Engineer: The target is a quorum-quenching N-acyl-homoserine lactonase, with this sequence: MKMHFLAGGRLRMRRSVFVPGVGKEETIELPVHATLIRHRQGNVLFDTGCNPEAATDPEARWGGLAKVMTPIFDPEQTVVRQLAALGLEAGDIDVVICSHLHPDHCGCNQYFGRATILCHEAEVAAAKTDAAENQGYLKPEWDQPQGFQTFGAEHDVFGDGHIVLLPMPGHTPGMTVAHVSLRDSGTFVLASDAAPLQANIDAGVAPRNTWNMELAAAALARLKAFRDKGATIVSGHDEAQWQALRKGGEFYE

The starting design is a 67-residue minibinder: GSDNFTPDELRRVRQAAKSAVLAVFYSGDDPLRLIIHYADEGGLDPATQPEAVEEATRYYRELMALQ

Computed backbone of the complex, before any changes:
């Protein structure tokens, strides 16, 4: 099994969303990733990142959202283009796993028409409410013809224990992480926005953009326990970690 | 009421509220500050048109109360 971290966009937000006690005008730049896992039974993406239109026409794609979560990336830094650099087409992806359905994590789902799209049932339910936009959902990003295959508990993607989806609600109701067991590189937990920064794990404190703070803190404690046992926890948006990861054509195995 | 606005003004008022709904989860800001910001961007002057801010706030609350 080979795992590749791919560029999925880049965002600017207020740093005070993620770190308490900082000035409101201070900003932070956030990497966005999609993770390709090449498994014997099929190619898997964990998240699809931002749509390239968020970069080329942010007002058309995201409207007012672009003012508070600002795209600052080249459209080439999106998952379909990153796959092409590996010699893969969108049709080569068999499974897409949604950590959750916020715009910067599912923006390219629309291009994976042959894939099974997996998402936690509570996440799909939350995204479908009439008030979903106040919880960060933008219907055109997630509402694609493929629909979703849902799960309600732990889900072993191929039944061999190598890719196991773990519900960790908090950031959103159906927030899901992926526990990935590699032969040589060990255990990775792809945390997405269950732990947007490593500092969130260290402090046990969730960012302000959180659906349920108590559940998010419990998720962070669970992630810290995995890290204490030797797993690598991959944060959703940590720049220092992103810079140190193998990316693109480089992989973990 | 909506009788106090031209169709274009009402559209801009409602768009300001919709933009604030989209932004609130990601900004961590007070909703009133977001509404004022988007009203101003929409060409409604919050300082001289307080009724526009009031209607945008009323519509924002209506949108937030759905489900």
């Amino acid at each position: 099994m080979k795992m590749h971290f791919l560029a999925g966009g880049r965002l600017r937000m207020r740093r005070s969303v993620f770190v308490p006690g900082v000035g409101k005008e201070e900003t932070i730049e956030l990497p966005v990733h999609a993770t390709l896992i090449r498994h014997r039974q099929g190619n898997v993406l964990f998240d699809t990142g931002c749509n390239p239109e968020a970069a080329t026409d942010p007002e058309a794609r995201w409207g007012g959202l672009a003012k508070v979560m600002t795209p600052i990336f080249d459209p080439e830094q999106t998952v379909v283009r990153q796959l092409a650099a590996l010699g893969l087409e969108a049709g080569d992806i068999d499974v897409v796993i949604c950590s959750h359905l916020h715009p910067d994590h599912c923006g390219c789902n629309q291009y994976f028409g042959r894939a099974t799209i997996l998402c936690h049932e509570a996440e799909v339910a939350a995204a479908k409410t009439d008030a979903a936009e106040n919880q960060g959902y933008l219907k055109p990003e997630w509402d694609q013809p493929q629909g979703f295959q849902t799960f309600g508990a732990e889900h072993d993607v191929f039944g061999d224990g190598h890719i196991v989806l773990l519900p960790m609600p908090g950031h959103t109701p159906g927030m899901t992480v992926a526990h990935v067991s590699l032969r040589d590189s060990g255990t990775f937990v792809l945390a997405s926005d269950a732990a947007p920064l490593q500092a969130n794990i260290d402090a046990g404190v969730a960012p302000r953009n959180t659906w349920n703070m108590e559940l998010a803190a419990a998720a962070l404690a669970r992630l810290k326990a995995f890290r204490d046992k030797g797993a690598t926890i991959v944060s959703g948006h940590d720049e220092a970690q992103w810079q140190a990861l193998r990316k693109g054509g480089e992989f973990y195995e | 009421g909506s009788d106090n606005f031209t169709p274009d003004e009402l559209r801009r008022v409602r768009q300001a509220a919709k933009s604030a709904v989209l932004a609130v989860f990601y900004s961590g800001d007070d909703p009133l500050r977001l509404i004022i910001h988007y009203a101003d961007e929409g060409g409604l002057d919050p300082a001289t048109q307080p009724e526009a801010v009031e209607e945008a706030t009323r519509y924002y609350r209506e949108l937030m109360a759905l489900q």

How does it sit?

Analyst: Every structure and binding effect here is computed rather than measured. The binder's first helix makes most of the contacts. Its Phe25 lies among target His102, Gln135, Gly136, His171, Asn209 and Thr210, while Tyr26 meets target Met13, Leu65, Met69 and Gly136. The second helix lies by target Gly64 and Lys67, and the third reaches target Asn134.

Engineer: The first step combines Ser27Val, Glu41Arg, Met64Phe and Gln67Arg. Ser27 touches target Val68, Glu41 forms a salt bridge with target Lys67, Met64 meets target Asn134, and Gln67 grazes target Asp130 and Ala131. How is the favourability of binding affected?

Analyst: It is predicted to go down, so the start remains the running best. Val27 keeps the Val68 contact, Phe64 adds Ala131, and Arg67 only brushes Ala131. Binder Gly28 loses its backbone hydrogen bond to target Arg208. Arg41 puts a positive charge beside Lys67, a plausible cost, though no substitution is isolated.

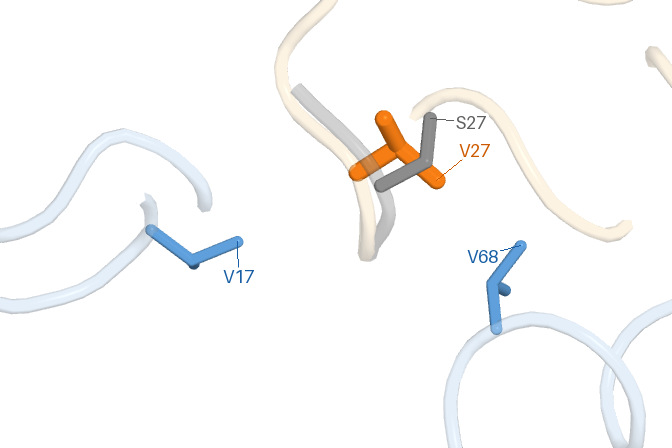
Ser27Val is shown near target Val17 and Val68, with the old side chain gray, the new one orange and target residues blue. These views use one predicted model apiece and draw its polar contacts as dashes; a bond that most other predictions lack is treated as absent in the text.

Engineer: Does Glu41Trp alone, replacing that second-helix partner of Lys67, give the target a stronger partner?

Analyst: Yes, a stronger one by prediction, and it becomes the running best. Trp41 rests against target Glu59 and Gly64, and binder Arg33 no longer sits near the like charge of target Lys24. Surface covered by the broad ring may outweigh the lost salt bridge.

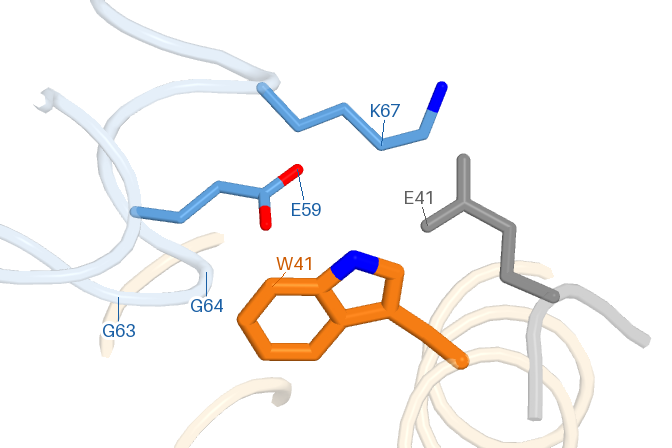
Glu41Trp is shown with target Glu59, Gly63, Gly64 and Lys67.

Engineer: Ser27, in the first helix, touches target Val68. What does Ser27Gln do to recognition?

Analyst: Predicted recognition suffers badly, and the substitution is dropped. The variant has no reliable placement on the target. The longer side chain may be hard to accommodate in this particular design, but there are no contacts to confirm that.

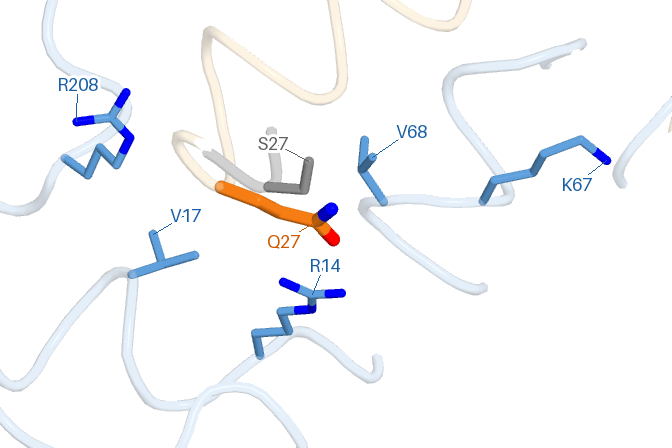
Ser27Gln is shown with target Arg14, Val17, Lys67, Val68 and Arg208.

Engineer: Tyr38, in the second helix, lies against target Gly64 and Lys67 and hydrogen-bonds to the Gly64 backbone. Does Tyr38Phe reduce affinity?

Analyst: Yes, it greatly reduces predicted affinity and is not kept. How this variant sits is uncertain. Phenylalanine lacks only the hydroxyl, which suggests that the hydrogen bond helps position this helix.

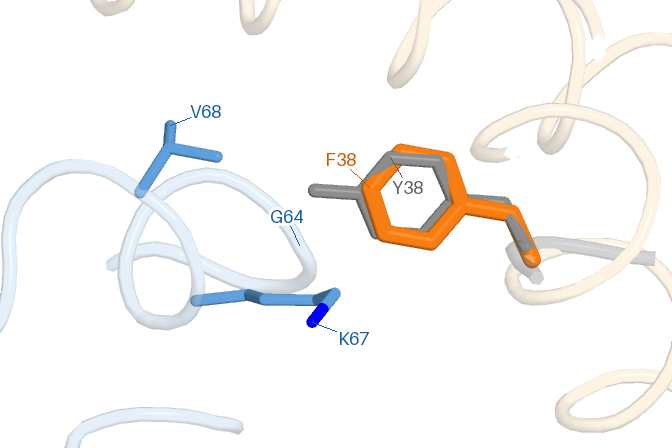
Tyr38Phe, laid onto the earlier design's pose, is shown with target Gly64, Lys67 and Val68.

Engineer: Lys18, in the first helix, just brushes target Glu133. How does Lys18Glu affect the favourability of binding?

Analyst: It falls steeply in the prediction, so Lys18 stays. Glu18 makes the same faint contact, but now acid faces acid. Repulsion is a likely cause, since charges act beyond touching distance.

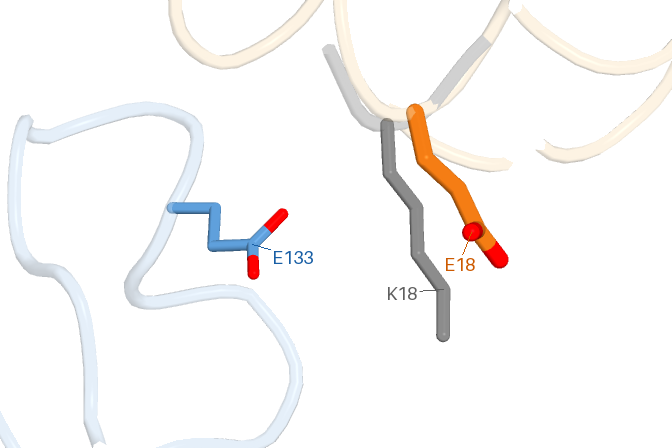
Lys18Glu is shown with target Glu133.

Engineer: Phe25 sits against target His102, Gln135, Gly136 and Asn209. Does Phe25Ala make a stronger partner?

Analyst: No, a far weaker one is predicted, and Phe25 stays. No dependable binding position emerges. A methyl group presumably leaves empty much of the space the ring fills.

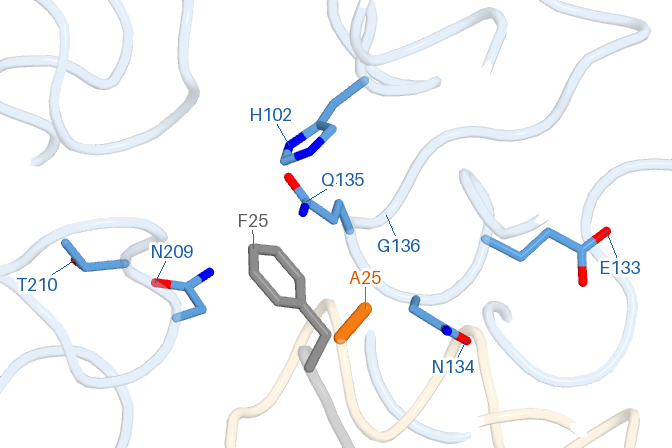
Phe25Ala is shown with target His102, Gln135, Gly136, Asn209 and their neighbours.

Engineer: Next come Lys18Phe, Phe25Trp, Leu63Thr and Leu66Glu. Lys18 grazes target Glu133, and Phe25 occupies the site by target His102. In the third helix, Leu63 brushes target Asn134 and Leu66 meets target Asp130 and Ala131. What happens to recognition?

Analyst: Modelled recognition suffers greatly, and none is kept. The variant's position is unresolved. Tryptophan might crowd the Phe25 site, or Glu66 might repel Asp130, but their effects cannot be separated.

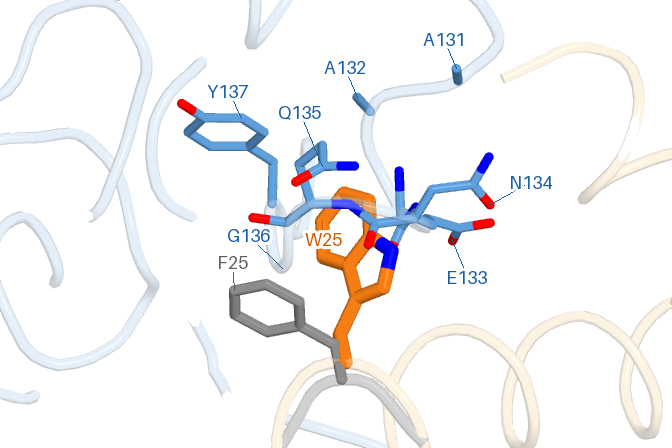
Phe25Trp, laid onto the earlier design's pose, is shown with target Ala131 through Tyr137.

Engineer: Ala23, in the first helix, touches target Val68. Does Ala23Tyr reduce affinity?

Analyst: Yes, computed affinity drops sharply, so alanine stays. The variant finds no convincing seat. There is probably too little room for a ring where the helix approaches Val68.

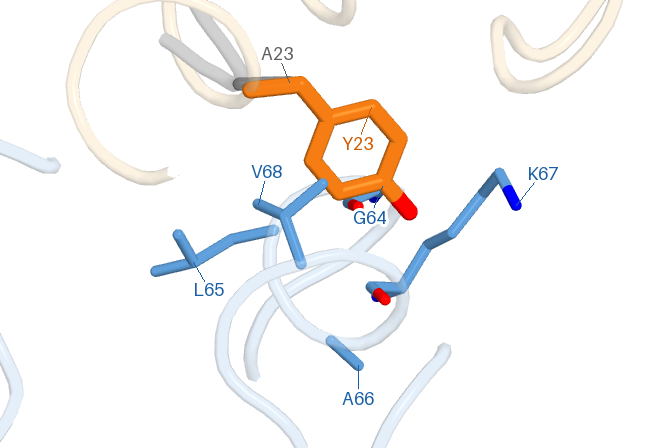
Ala23Tyr, laid onto the earlier design's pose, is shown with target Gly64 through Val68.

Engineer: Take Val21Arg, Leu22Phe, Phe25Arg and Arg33Glu. Val21 meets target Glu133 and Asn134, Leu22 meets target Leu65 and Gly136, Phe25 fills its usual site, and Arg33 is near the like charge of target Arg14. How is the favourability of binding affected?

Analyst: It is predicted to go far down, and the set is discarded. No trustworthy arrangement appears. Putting charges in place of nonpolar Val21 and Phe25 could be costly, masking whatever Glu33 does.

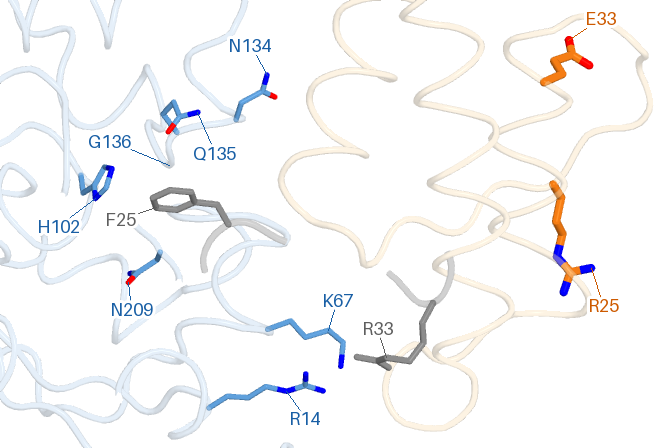
Phe25Arg and Arg33Glu, laid onto the earlier design's pose, are shown with target residues including Arg14, His102 and Asn209.

Engineer: What about Val21Ala, Ser27Phe, Tyr38Phe and Trp41Glu? Val21 touches target Glu133 and Asn134, Ser27 touches target Val68, Tyr38 bonds to target Gly64, and Trp41 lies on target Glu59 and Gly64. Is this a stronger partner?

Analyst: No, a much weaker one by prediction, so the running best holds. Phe27 adds target Arg14 and Val17, and Glu41 regains the Lys67 salt bridge. However, Ala21 loses Glu133, Phe38 loses Gly64, and Phe25 slips from His102 and Gly136. Tyr38Phe is a suspect, given its effect alone.

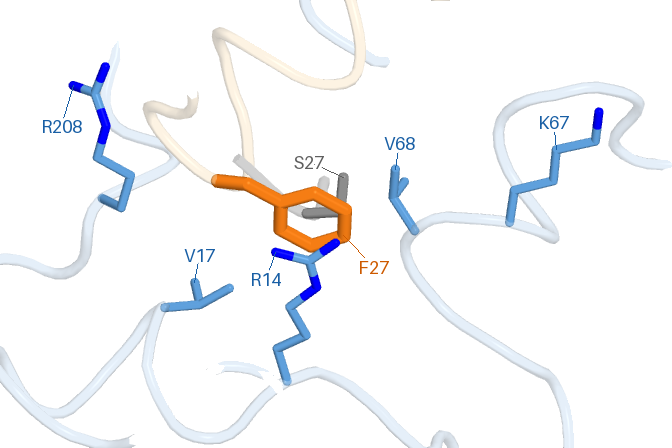
Ser27Phe is shown with target Arg14, Val17, Lys67, Val68 and Arg208.

Engineer: Ala52, in the third helix, has no steady contact with the target. What does Ala52Val do to recognition?

Analyst: Predicted recognition improves, and Val52 joins Trp41 in the running best. It makes no lasting contact either, so the interface does not explain the gain. Altered packing within the binder is one possibility.

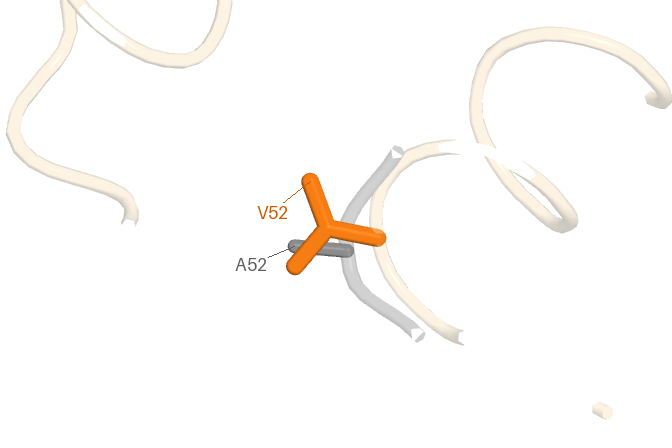
Ala52Val is shown, with no target residue close enough to be drawn.

Engineer: Consider Leu22Glu, Phe25Asn, Asp29Ser and Tyr38Phe. Leu22 touches target Leu65 and Gly136, Phe25 sits by target His102, Asp29 forms a salt bridge with target Arg14, and Tyr38 bonds to target Gly64. Do they reduce affinity?

Analyst: Yes, expected affinity falls heavily, and none carries forward. The complex is too uncertain to show contacts. Losing nonpolar surface, a salt bridge and the hydroxyl together probably removes too much support.

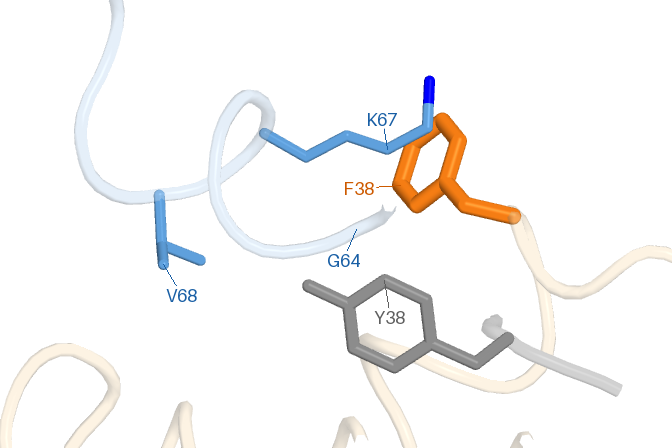
Tyr38Phe, laid onto the earlier design's pose, is shown with target Gly64, Lys67 and Val68.

Engineer: Now Phe25Ser, Tyr26His, Gly28Tyr and Leu63Glu. Phe25 and Tyr26 both meet target Gly136, with Tyr26 bonding to its backbone. Gly28, in a loop, grazes target Arg14 and Arg208, and Leu63 has a backbone hydrogen bond with target Asn134. How is the favourability of binding affected?

Analyst: It goes down greatly in the prediction, leaving the running best unchanged. The binder has no clear placement. Shrinking both central aromatic side chains is a plausible cause, though the other substitutions may contribute.

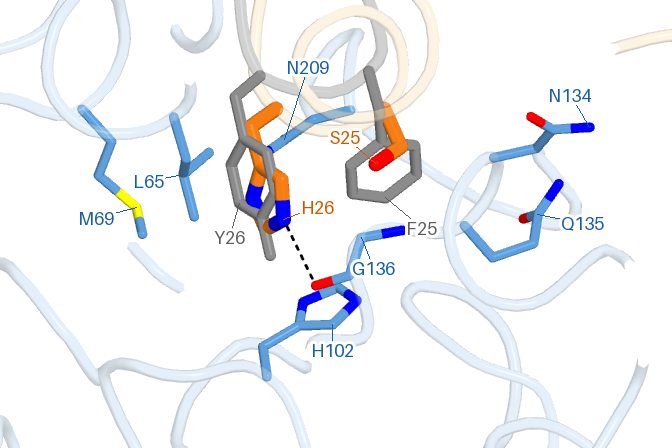
Tyr26His and Phe25Ser are shown with target residues including Leu65, Met69, His102 and Gly136.

Engineer: Then Ser27Gln, Arg33Glu, Trp41Glu and Gln49Asn. Ser27 touches target Val68, Trp41 covers target Glu59, Gly63, Gly64 and Lys67, and neither Arg33 nor Gln49 has a steady contact. Does the target get a stronger partner?

Analyst: Yes, a stronger one is predicted, and it becomes the running best. Gln27 reaches target Arg14 as well as Val68, Glu41 pairs with Lys67 again, and Glu33 and Asn49 make no stable contact. Binder Lys18 gains a salt bridge with target Glu133, and Phe25 adds target Thr210, while Val21, Leu22 and Ala23 lose their respective contacts with Glu133, Gly136 and Val68.

Ser27Gln fares very poorly alone, so its effect appears to depend on context. The added acids may suit this positively charged side of the target, but no single substitution can take the credit.

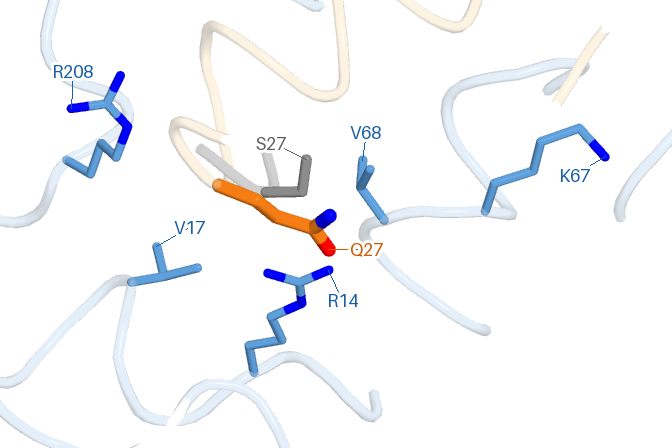
Ser27Gln is shown with target Arg14, Val17, Lys67, Val68 and Arg208.

Engineer: Asp29, in the loop after the first helix, now forms salt bridges with target Arg14 and Lys24. What does Asp29Gln do to recognition?

Analyst: Predicted recognition suffers, so Asp29 stays. Neutral Gln29 only skims those residues, which suggests that the negative charge matters.

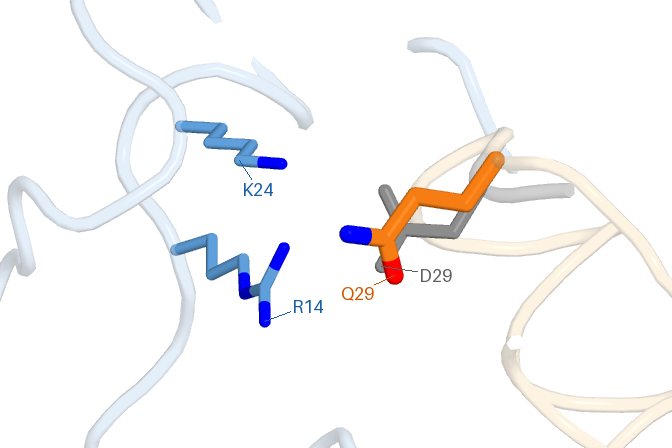
Asp29Gln is shown with target Arg14 and Lys24.

Engineer: Which design is best overall?

Analyst: The one carrying Ser27Gln, Arg33Glu, Gln49Asn and Ala52Val, with position 41 back at glutamate. It is predicted to bind far better than the start, with a confidently modelled interface: GSDNFTPDELRRVRQAAKSAVLAVFYQGDDPLELIIHYADEGGLDPATNPEVVEEATRYYRELMALQ

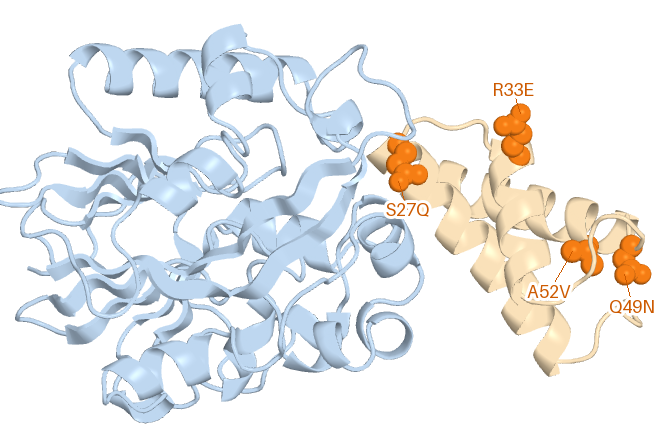
The whole final complex is shown with the target pale blue, the binder pale orange and side chains that differ from the start as orange spheres.

Engineer: What does this target want from a binder?

Analyst: The predictions favor a nonpolar and aromatic face on the first helix. In the best design, Phe25 meets target Gln135, Asn209 and Thr210, while Leu22 and Tyr26 lie against target Leu65, though those two are never varied alone. Position 23 seems best kept small. Tyrosine is favored at 38, even though its hydrogen bond is absent from the final model. In the third helix, Leu63 and Leu66 hold on to target Asn134, Asp130 and Ala131.

Around that face, the predictions favor complementary charges: Lys18 toward target Glu133, and Asp29 toward target Arg14 and Lys24. Position 41 can take tryptophan or a glutamate paired with target Lys67, depending on context, and Gln27 is favored only alongside other changes. Val52 helps without touching the target. The predictions argue against shrinking Phe25, adding a ring at 23, removing the Tyr38 hydroxyl, neutralising Asp29 or putting an acid at 18.